The target is a Water stress and hypersensitive response domain-containing protein from Pseudomonadota.

Target sequence: MTRAILTTLLLCLLAGCATLNPNYEEPTVALTSFRALPSESMAPSFEVGLRIINPNPEALSLEGIVYTISLEGREVVKGVGKDFPVIEGYSQEDVLLTASVQLLSGLRLIGDLARAENPSLRYEFKAKLDLSGLYPSIRIIEEGDFNLSGSPR

Starting minibinder sequence: SSELAHFLIFLLILSYFAAFILGEEVEVEYPAENYHSDEEMEKAVEKWRKKLMRLLKKVKKKMDQ

Here is the predicted structure of the unmutated complex.
């Protein structure tokens, strides 16, 4: 009795996992534009353009996006947006975010770089896609490093 | 190439902050559609890398005063 129930329960769990779309592919987020906005205000900002590519057959319905740019562990740019169009299956959408400049963090970073003899920087681009409904957020991270005195190739 | 694009964007961001310290104006703009080849993007990267290095020298000079 208990073995048959346990075996049936385990099979149901395995069947549930198999129905979670084993061919799922993670969406990609590409930066399409980046510009400083004209600033007459005390709060400088950037405009950030993103292309979100949905490689899956199910439409991607987003409640919000958080996009973060960090250098040397310091968050220097952060954008937040909501009310995006549905991204149909196998389709893409370009969206615009207004991003705040983390001025103190950026100024501290420049001071450190100006004193450094070997300016090598670790970077991180992070996108958090908040889905409609009761689904976990999709987190897309691109990170690496580069050297200001050497060319990237 | 996404590596070149990331590098260019970081050069733009760093140049913005460096210019802010110096009280200089810098036009920061990355329109991806304007770069049709890696060669065009590499040219932009080299231009901004040189500009950033000049700005960092000025910042260091200001800090040493």
């Amino acid at each position: 009795m208990t073995r048959a129930i346990l075996t049936t329960l385990l099979l149901c769990l395995l069947a549930g996992c198999a129905t979670l779309n084993p061919n799922y592919e993670e969406p990609t987020v590409a930066l399409t534009s980046f510009r400083a906005l004209p600033s007459e205000s005390m709060a400088p900002s950037f405009e950030v353009g993103l292309r979100i590519i949905n490689p899956n057959p199910e439409a991607l319905s987003l409640e919000g996006i958080v996009y973060t740019i960090s250098l040397e562990g310091r968050e220097v740019v952060k954008g937040v947006g909501k009310d995006f169009p549905v991204i149909e299956g196998y389709s893409q959408e370009d969206v615009l975010l207004t991003a705040s400049v983390q001025l103190l963090s950026g100024l501290r970073l420049i001071g450190d770089l100006a004193r450094a003899e070997n300016p090598s920087l670790r970077y991180e681009f992070k996108a958090k896609l908040d889905l409609s409904g009761l689904y976990p957020s999709i987190r897309i991270i691109e990170e690496g490093d580069f050297n200001l005195s050497g060319s990237p190739r | 190439s996404s590596e070149l694009a990331h590098f260019l964007i970081f050069l733009l961001i760093l140049s913005y902050f460096a210019a802010f310290i110096l009280g200089e104006e810098v036009e920061v703009e990355y329109p991806a559609e304007n770069y049709h080849s890696d060669e065009e993007m590499e040219k932009a990267v080299e231009k901004w890398r040189k500009k950033l290095m000049r700005l960092l020298k000025k910042v260091k000079k200001k800090m040493d005063q």

All structures and outcomes described here reflect how a computational model sees the interface, and none was measured in a laboratory.

Round 1 applies I9V+L52F to the starting binder, and the modelled interface improves. In the binder's first helix, the shorter V9 keeps target L31 and F34 but gives up F125. In its second helix, L52 meets only target L148, whereas F52 also reaches I110 and L113. The ring may bridge these hydrophobic residues better, although the effects of the two changes are not separated. This variant becomes the reference, the design on which further changes are made and against which they are judged.

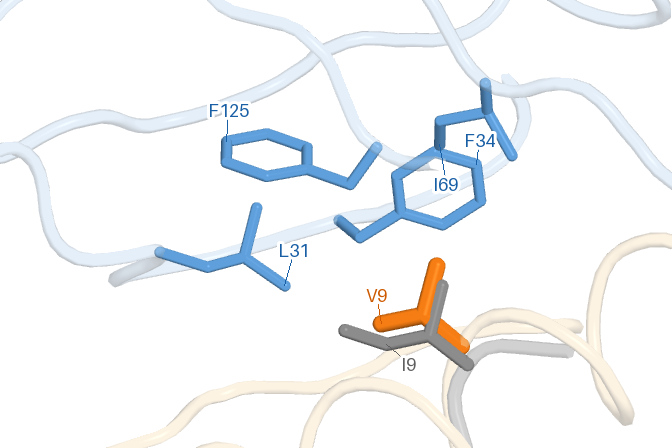
The binder's I9V change near target L31, F34 and F125, with the old side chain gray, the new one orange and target residues blue. The close-ups each come from a single predicted structure, whose polar contacts are dashed; the discussion ignores those that don't recur across predictions.

Round 2 tests H6S+F7R, which is predicted to improve binding. H6 in the binder's first helix lies against target F125 and hydrogen-bonds to E142; serine gives up both and only grazes target L31. Binder R7 keeps the phenylalanine's contact with target F146 but loses Y123. Nearby, binder L11 gains target F146 and binder L14 gains target L148. Since the changed residues themselves lose contacts, the benefit may come from how the helix settles. Both changes are carried forward.

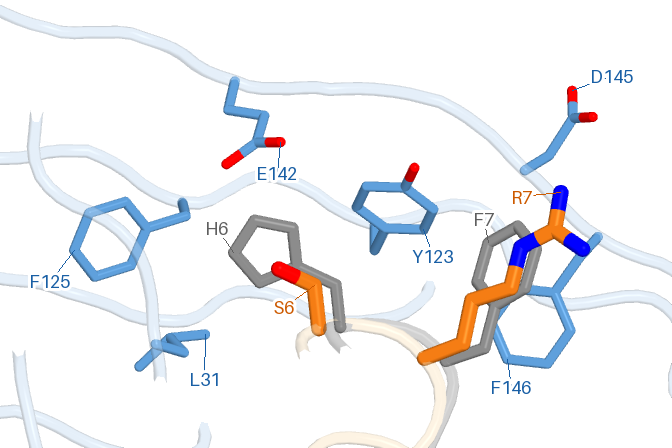
H6S+F7R on the binder, shown with target L31, Y123, F125, E142 and F146.

In round 3, A18L+R49P makes the modelled interface deteriorate sharply. Binder L18 touches target I110, as the alanine does. In the second helix, binder R49 rests on target L148 and hydrogen-bonds to the backbone of L148 and S149, while proline contacts only target G150. Proline cannot donate those hydrogen bonds and tends to disrupt helices, making it a plausible cause, though crowding by the larger L18 is not excluded. The reference stays.

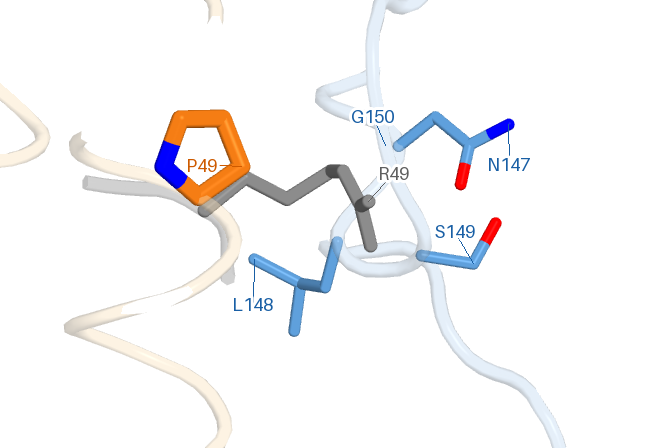
Binder change R49P beside target N147, L148, S149 and G150.

Round 4, R7F+Y30Q, leaves predicted binding about the same. Restoring binder F7 recovers target Y123 alongside F146. On the binder's strand, Q30 keeps target S33 but loses the tyrosine's contact with T32. Unless the two changes offset each other, arginine at position 7 is unlikely to account for the gain in round 2. Neither is retained.

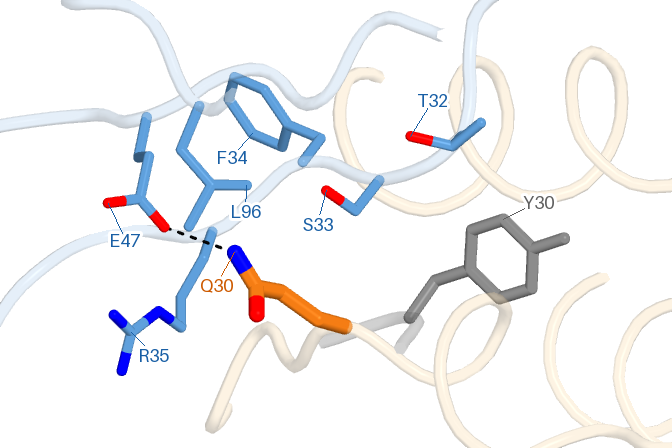
Y30Q on the binder, with target T32, S33, F34 and R35.

Round 5 introduces R7K+F17I and is disfavored by the calculation. Binder K7 preserves the contact with target F146. F17, in the binder's first helix, spans target V76, V101, L103, G106 and I110, and isoleucine no longer reaches V76 or L103. Binder I13 also loses target I69. Thinner coverage of this nonpolar surface may explain the setback in this reference, and the pair is dropped.

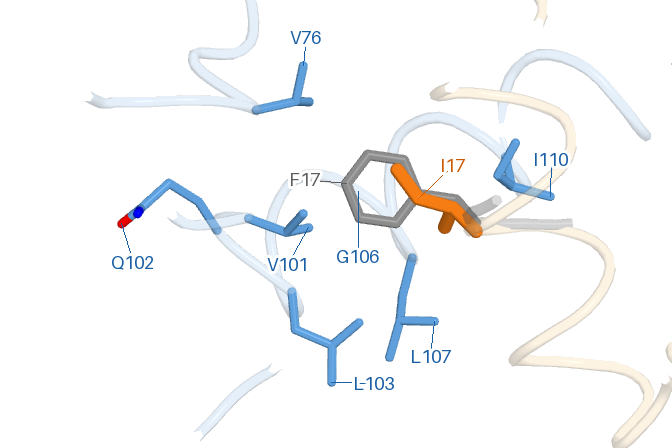
F17I on the binder among target V76, V101, L103, G106 and I110.

With E3R+L14M in round 6, the modelled interface is essentially unchanged in quality. Near the start of the binder's first helix, R3 forms a hydrogen bond to target Y123, which the glutamate only skims. Binder M14 retains target L71 and L121 but lacks the leucine's contacts with L109 and L148. A polar gain may balance a hydrophobic loss, or both may be minor. The reference is kept.

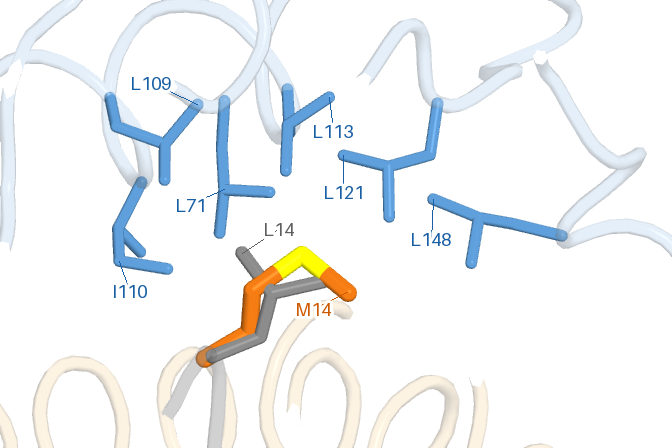
The binder's L14M change with target L71, L109, L121 and L148.

Round 7 tries V9A+A32Y, which the calculation neither favors nor disfavors. Binder A9 stays against target L31 and S33 but falls short of F34. In the loop after the binder's strand, A32 touches target T32, whereas the tyrosine finds no lasting partner. New hydrogen bonding between binder S6 and the backbone of target L31 may compensate for these losses. The changes are not adopted.

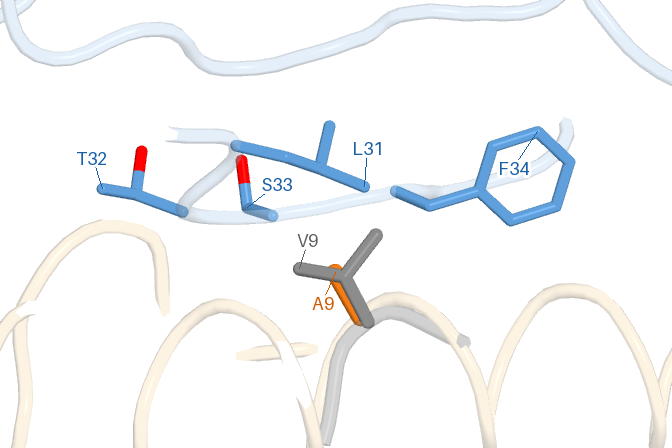
V9A on the binder next to target L31, T32, S33 and F34.

Round 8 combines F17I+M63L and is predicted to impair binding. Binder I17 again misses target V76 and L103. Near the end of the binder's second helix, M63 lies along target G111, A114 and R115, with which the branched leucine makes only glancing contact. The change shared with round 5 points to F17I as a liability in this reference, although neither round tests it alone. The variant is set aside.

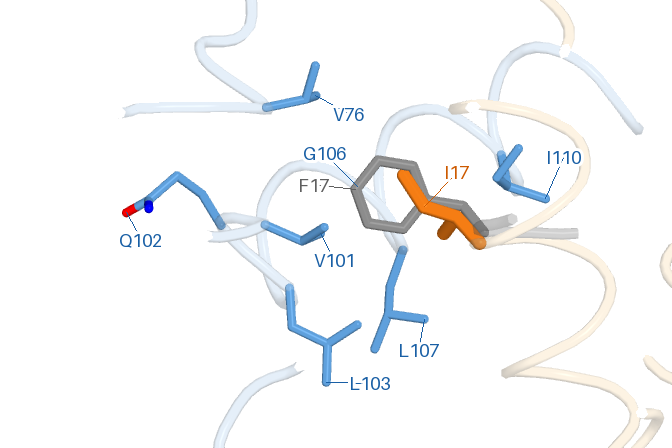
Binder change F17I, drawn with target V76, V101, L103 and I110.

In round 9, F10R+F17V is strongly disfavored by the calculation. F10 in the binder's first helix sits among target L31, I69, L71 and Y123, and arginine keeps only L71 and Y123. Binder V17 loses target V76 and L103. Placing a charge in nonpolar surroundings while shrinking another hydrophobic side chain is probably costly, but the share of each is unknown. The reference stands.

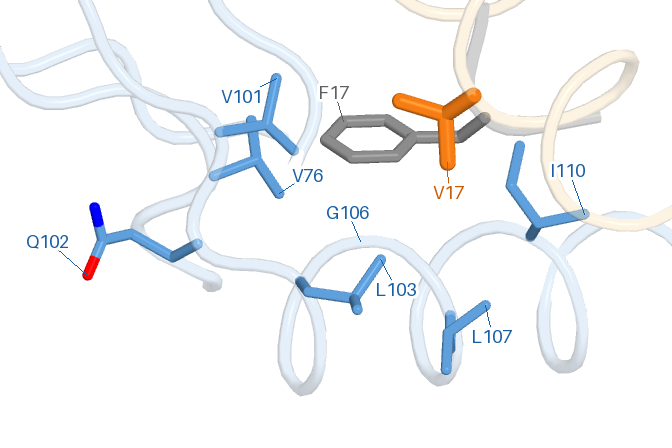
F17V on the binder facing target V76, V101, L103, G106 and I110.

Round 10 makes the changes F10A+P31N, and the modelled interface improves. Binder A10 gives up the ring's packing and only brushes target L71, L121 and F125. On the binder's strand, N31 lightly meets target T32 and S33, where proline has no stable contact. Elsewhere, binder S2 gains a hydrogen bond to target E142, and binder S6 settles against target Y123 and F125. Removing the bulky ring may let the helix sit closer, and removing proline may relax the strand. Either could contribute, and the pair enters the reference.

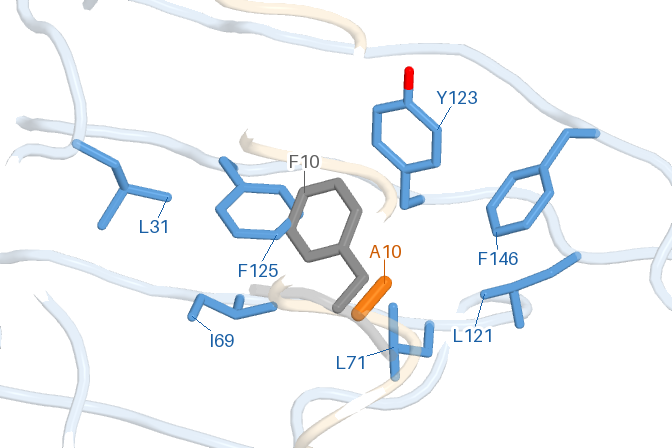
The binder's F10A change amid target L31, I69, L71, L121, Y123 and F125.

Round 11, I13F+F17L, has no clear effect on predicted binding. Binder L17 keeps only target G106 and I110. One helical turn away, binder F13 loses the isoleucine's contact with target I69 but adds F46, V76 and V101. The new ring thus covers part of the surface that the old one vacates, which may help preserve the fit. The reference is unchanged.

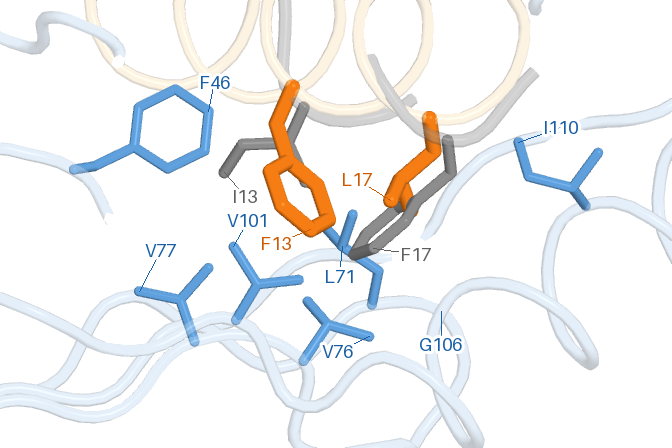
I13F+F17L on the binder with target F46, V76, V101, G106 and I110.

For R7Q+Y30F in round 12, the calculation shows no preference over the reference. Binder Q7 meets target Y123 and F146 just as arginine does. Binder F30 preserves the tyrosine's contacts along target L31 to F34, including the backbone hydrogen bond to F34. Neither the charge at position 7 nor the hydroxyl at position 30 appears necessary. The pair is not carried forward.

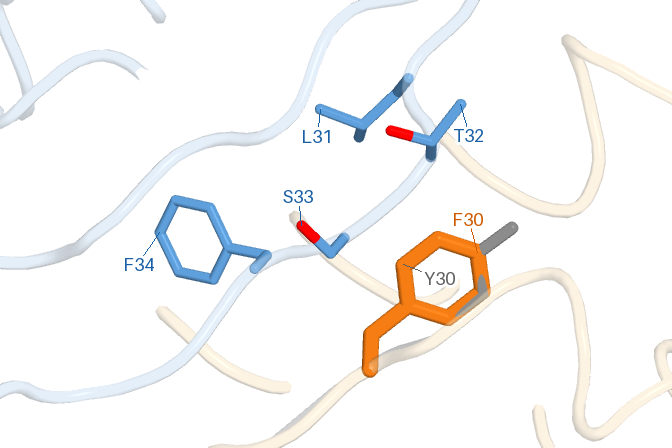
Binder change Y30F alongside target L31, T32, S33 and F34.

Round 13 places K60Y+M63E in the binder's second helix, and predicted binding holds level. Tyrosine at position 60 touches target A114, as lysine does. Binder E63 exchanges the methionine's packing against target G111, A114 and R115 for a salt bridge to R115. Such ion pairs compete with water, which could be why the exchange yields no net advantage. The reference keeps K60 and M63.

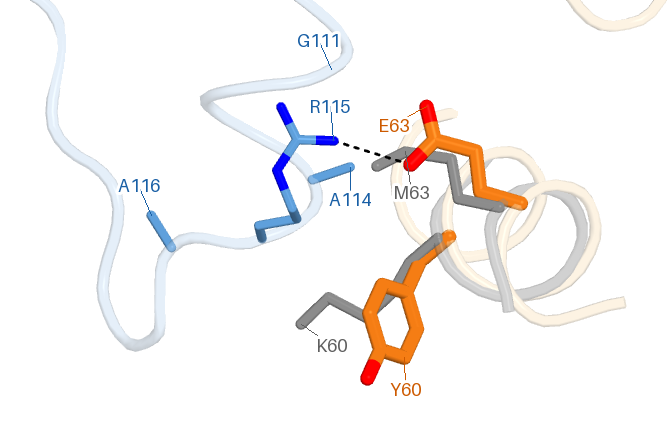
K60Y+M63E on the binder near target G111, A114 and R115.

In round 14, Y16S+F17I neither improves nor worsens the modelled interface. Binder S16 still contacts target F46 despite its smaller size. Binder I17 loses target V76 and L103, while binder F20 trades target L107 for M42 and P44. That shift might compensate, or the present reference might simply depend less on F17. Neither change is kept.

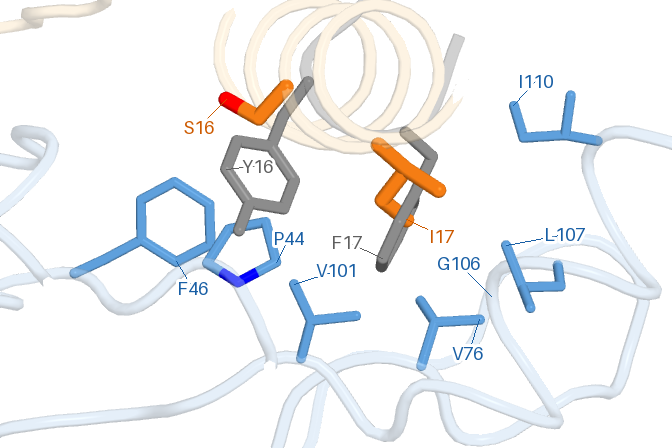
The binder's Y16S+F17I changes with target P44, F46, V76, V101 and I110.

Round 15 repeats R7K+F17I on the current reference, and predicted binding is about the same. Binder K7 retains target Y123 and F146, while binder I17 holds only target G106 and I110. The same pair is disfavored in round 5, and the two references differ only by F10A+P31N. Its cost therefore depends on the rest of the binder, in a way that the local contacts do not explain. The reference remains in place.

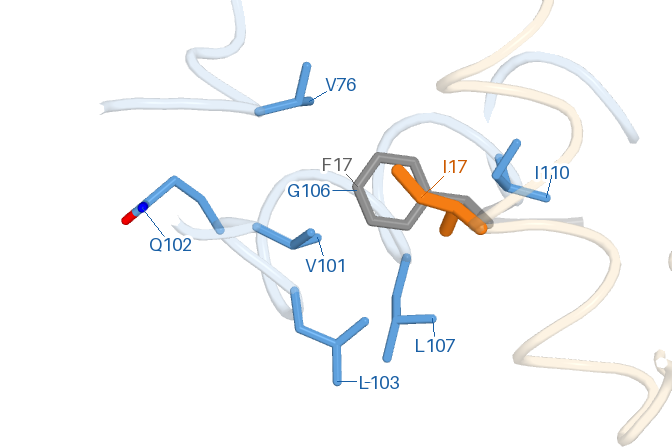
F17I on the binder, shown against target V76, V101, L103, G106 and I110.

Round 16 pairs F17L+F52L, with a neutral result in the calculation. Binder L17 withdraws from target V76, V101 and L103, and binder L52 keeps target L148 without reaching I110 or L113. Binder L14 and L56 both pick up target I110, suggesting that neighboring leucines can partly stand in for the missing rings. The reference retains both phenylalanines.

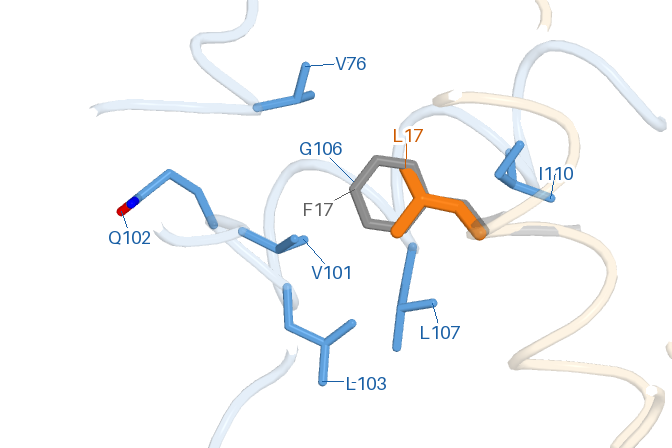
Binder change F17L among target V76, V101, L103, G106 and I110.

With F20H+I21Y in round 17, the modelled interface fares about as well as before. Toward the end of the binder's first helix, H20 maintains the phenylalanine's contacts with target L103 and L107. Binder I21 lies against target L107 and I110, whereas tyrosine makes only marginal contact with L107. This end of the helix seems tolerant of more polar rings, but the variant is not taken up.

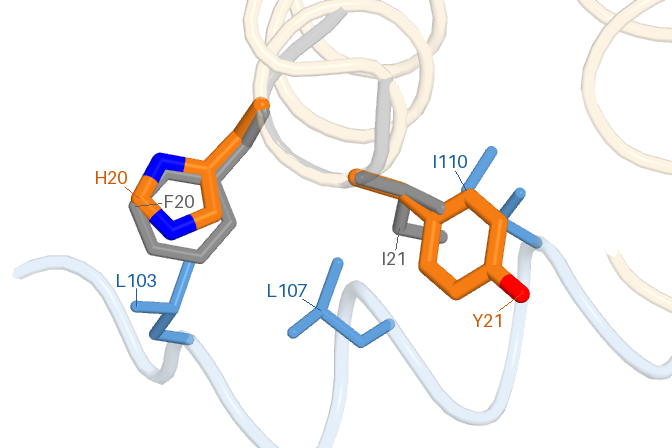
F20H+I21Y on the binder beside target L103, L107 and I110.

Round 18 tests L14F+F52W, which is predicted to impair binding. Binder L14 fits among target L71, L109, L113, L121 and L148; phenylalanine contacts only I110 and L113. Binder W52 keeps target L148 and reaches P119 but leaves I110 and L113, while binder M53 loses target P119 and L148. Enlarging two side chains that share a patch probably overcrowds it, though either change could dominate. Both are discarded.

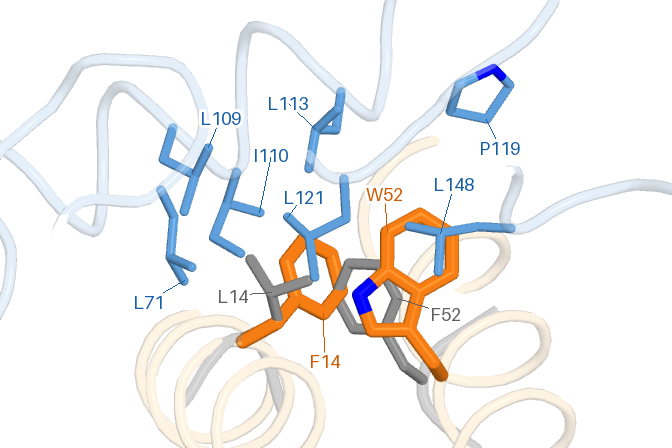
The binder's L14F+F52W changes with target L71, L109, I110, L113, P119, L121 and L148.

The best design overall is the round 10 variant, which carries H6S+F7R+I9V+F10A+P31N+L52F. The calculation favors it over the start by a large margin, and its interface is predicted with confidence.

Final minibinder sequence: SSELASRLVALLILSYFAAFILGEEVEVEYNAENYHSDEEMEKAVEKWRKKFMRLLKKVKKKMDQ

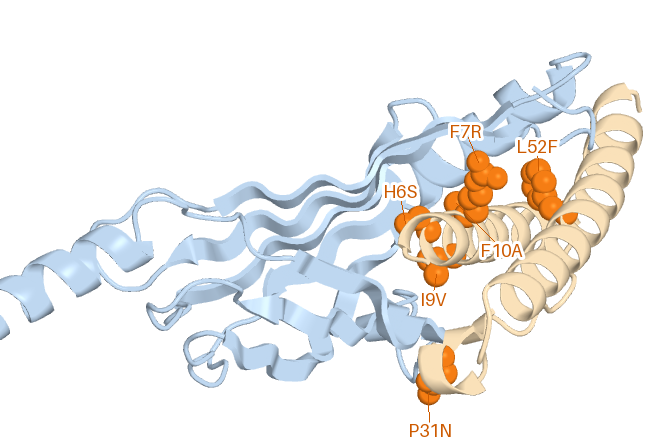
The whole final complex, with the target pale blue, the binder pale orange and side chains that differ from the start as orange spheres.

For this target, the predictions favor a broad hydrophobic face with side chains sized to fit. On the binder's first helix, V9, I13 and L14 cover a surface that includes target L31, F34, I69, L71 and L109, while binder F17, F20 and I21 cover the region around target L103, L107 and I110. Small residues at binder positions 6 and 10 are favored, each as part of a paired change. Phenylalanine is the safest choice at position 17, although variants with leucine or isoleucine hold level once F10A+P31N is present. Position 7 accepts several long side chains, charged or neutral.

In the model, the binder's strand and adjoining loop pair with the target through backbone hydrogen bonds from binder V28, Y30 and A32 to target A36, F34 and T32, respectively. Tyrosine and phenylalanine both suit binder position 30, and the best design has asparagine in place of proline at 31. On the second helix, the favored arrangement has binder R49 hydrogen-bonding to the backbone of target L148, with hydrophobic binder residues at 52, 53, 56 and 59 against target I110, L113, A114, P119 and L148.

The combinations that the predictions disfavor involve a proline at binder position 49, an arginine at position 10, a smaller residue at 17 while F10 and P31 remain, or extra bulk at both 14 and 52. Variants that add a hydrogen bond from position 3 or a salt bridge from position 63 bring no predicted gain in binding.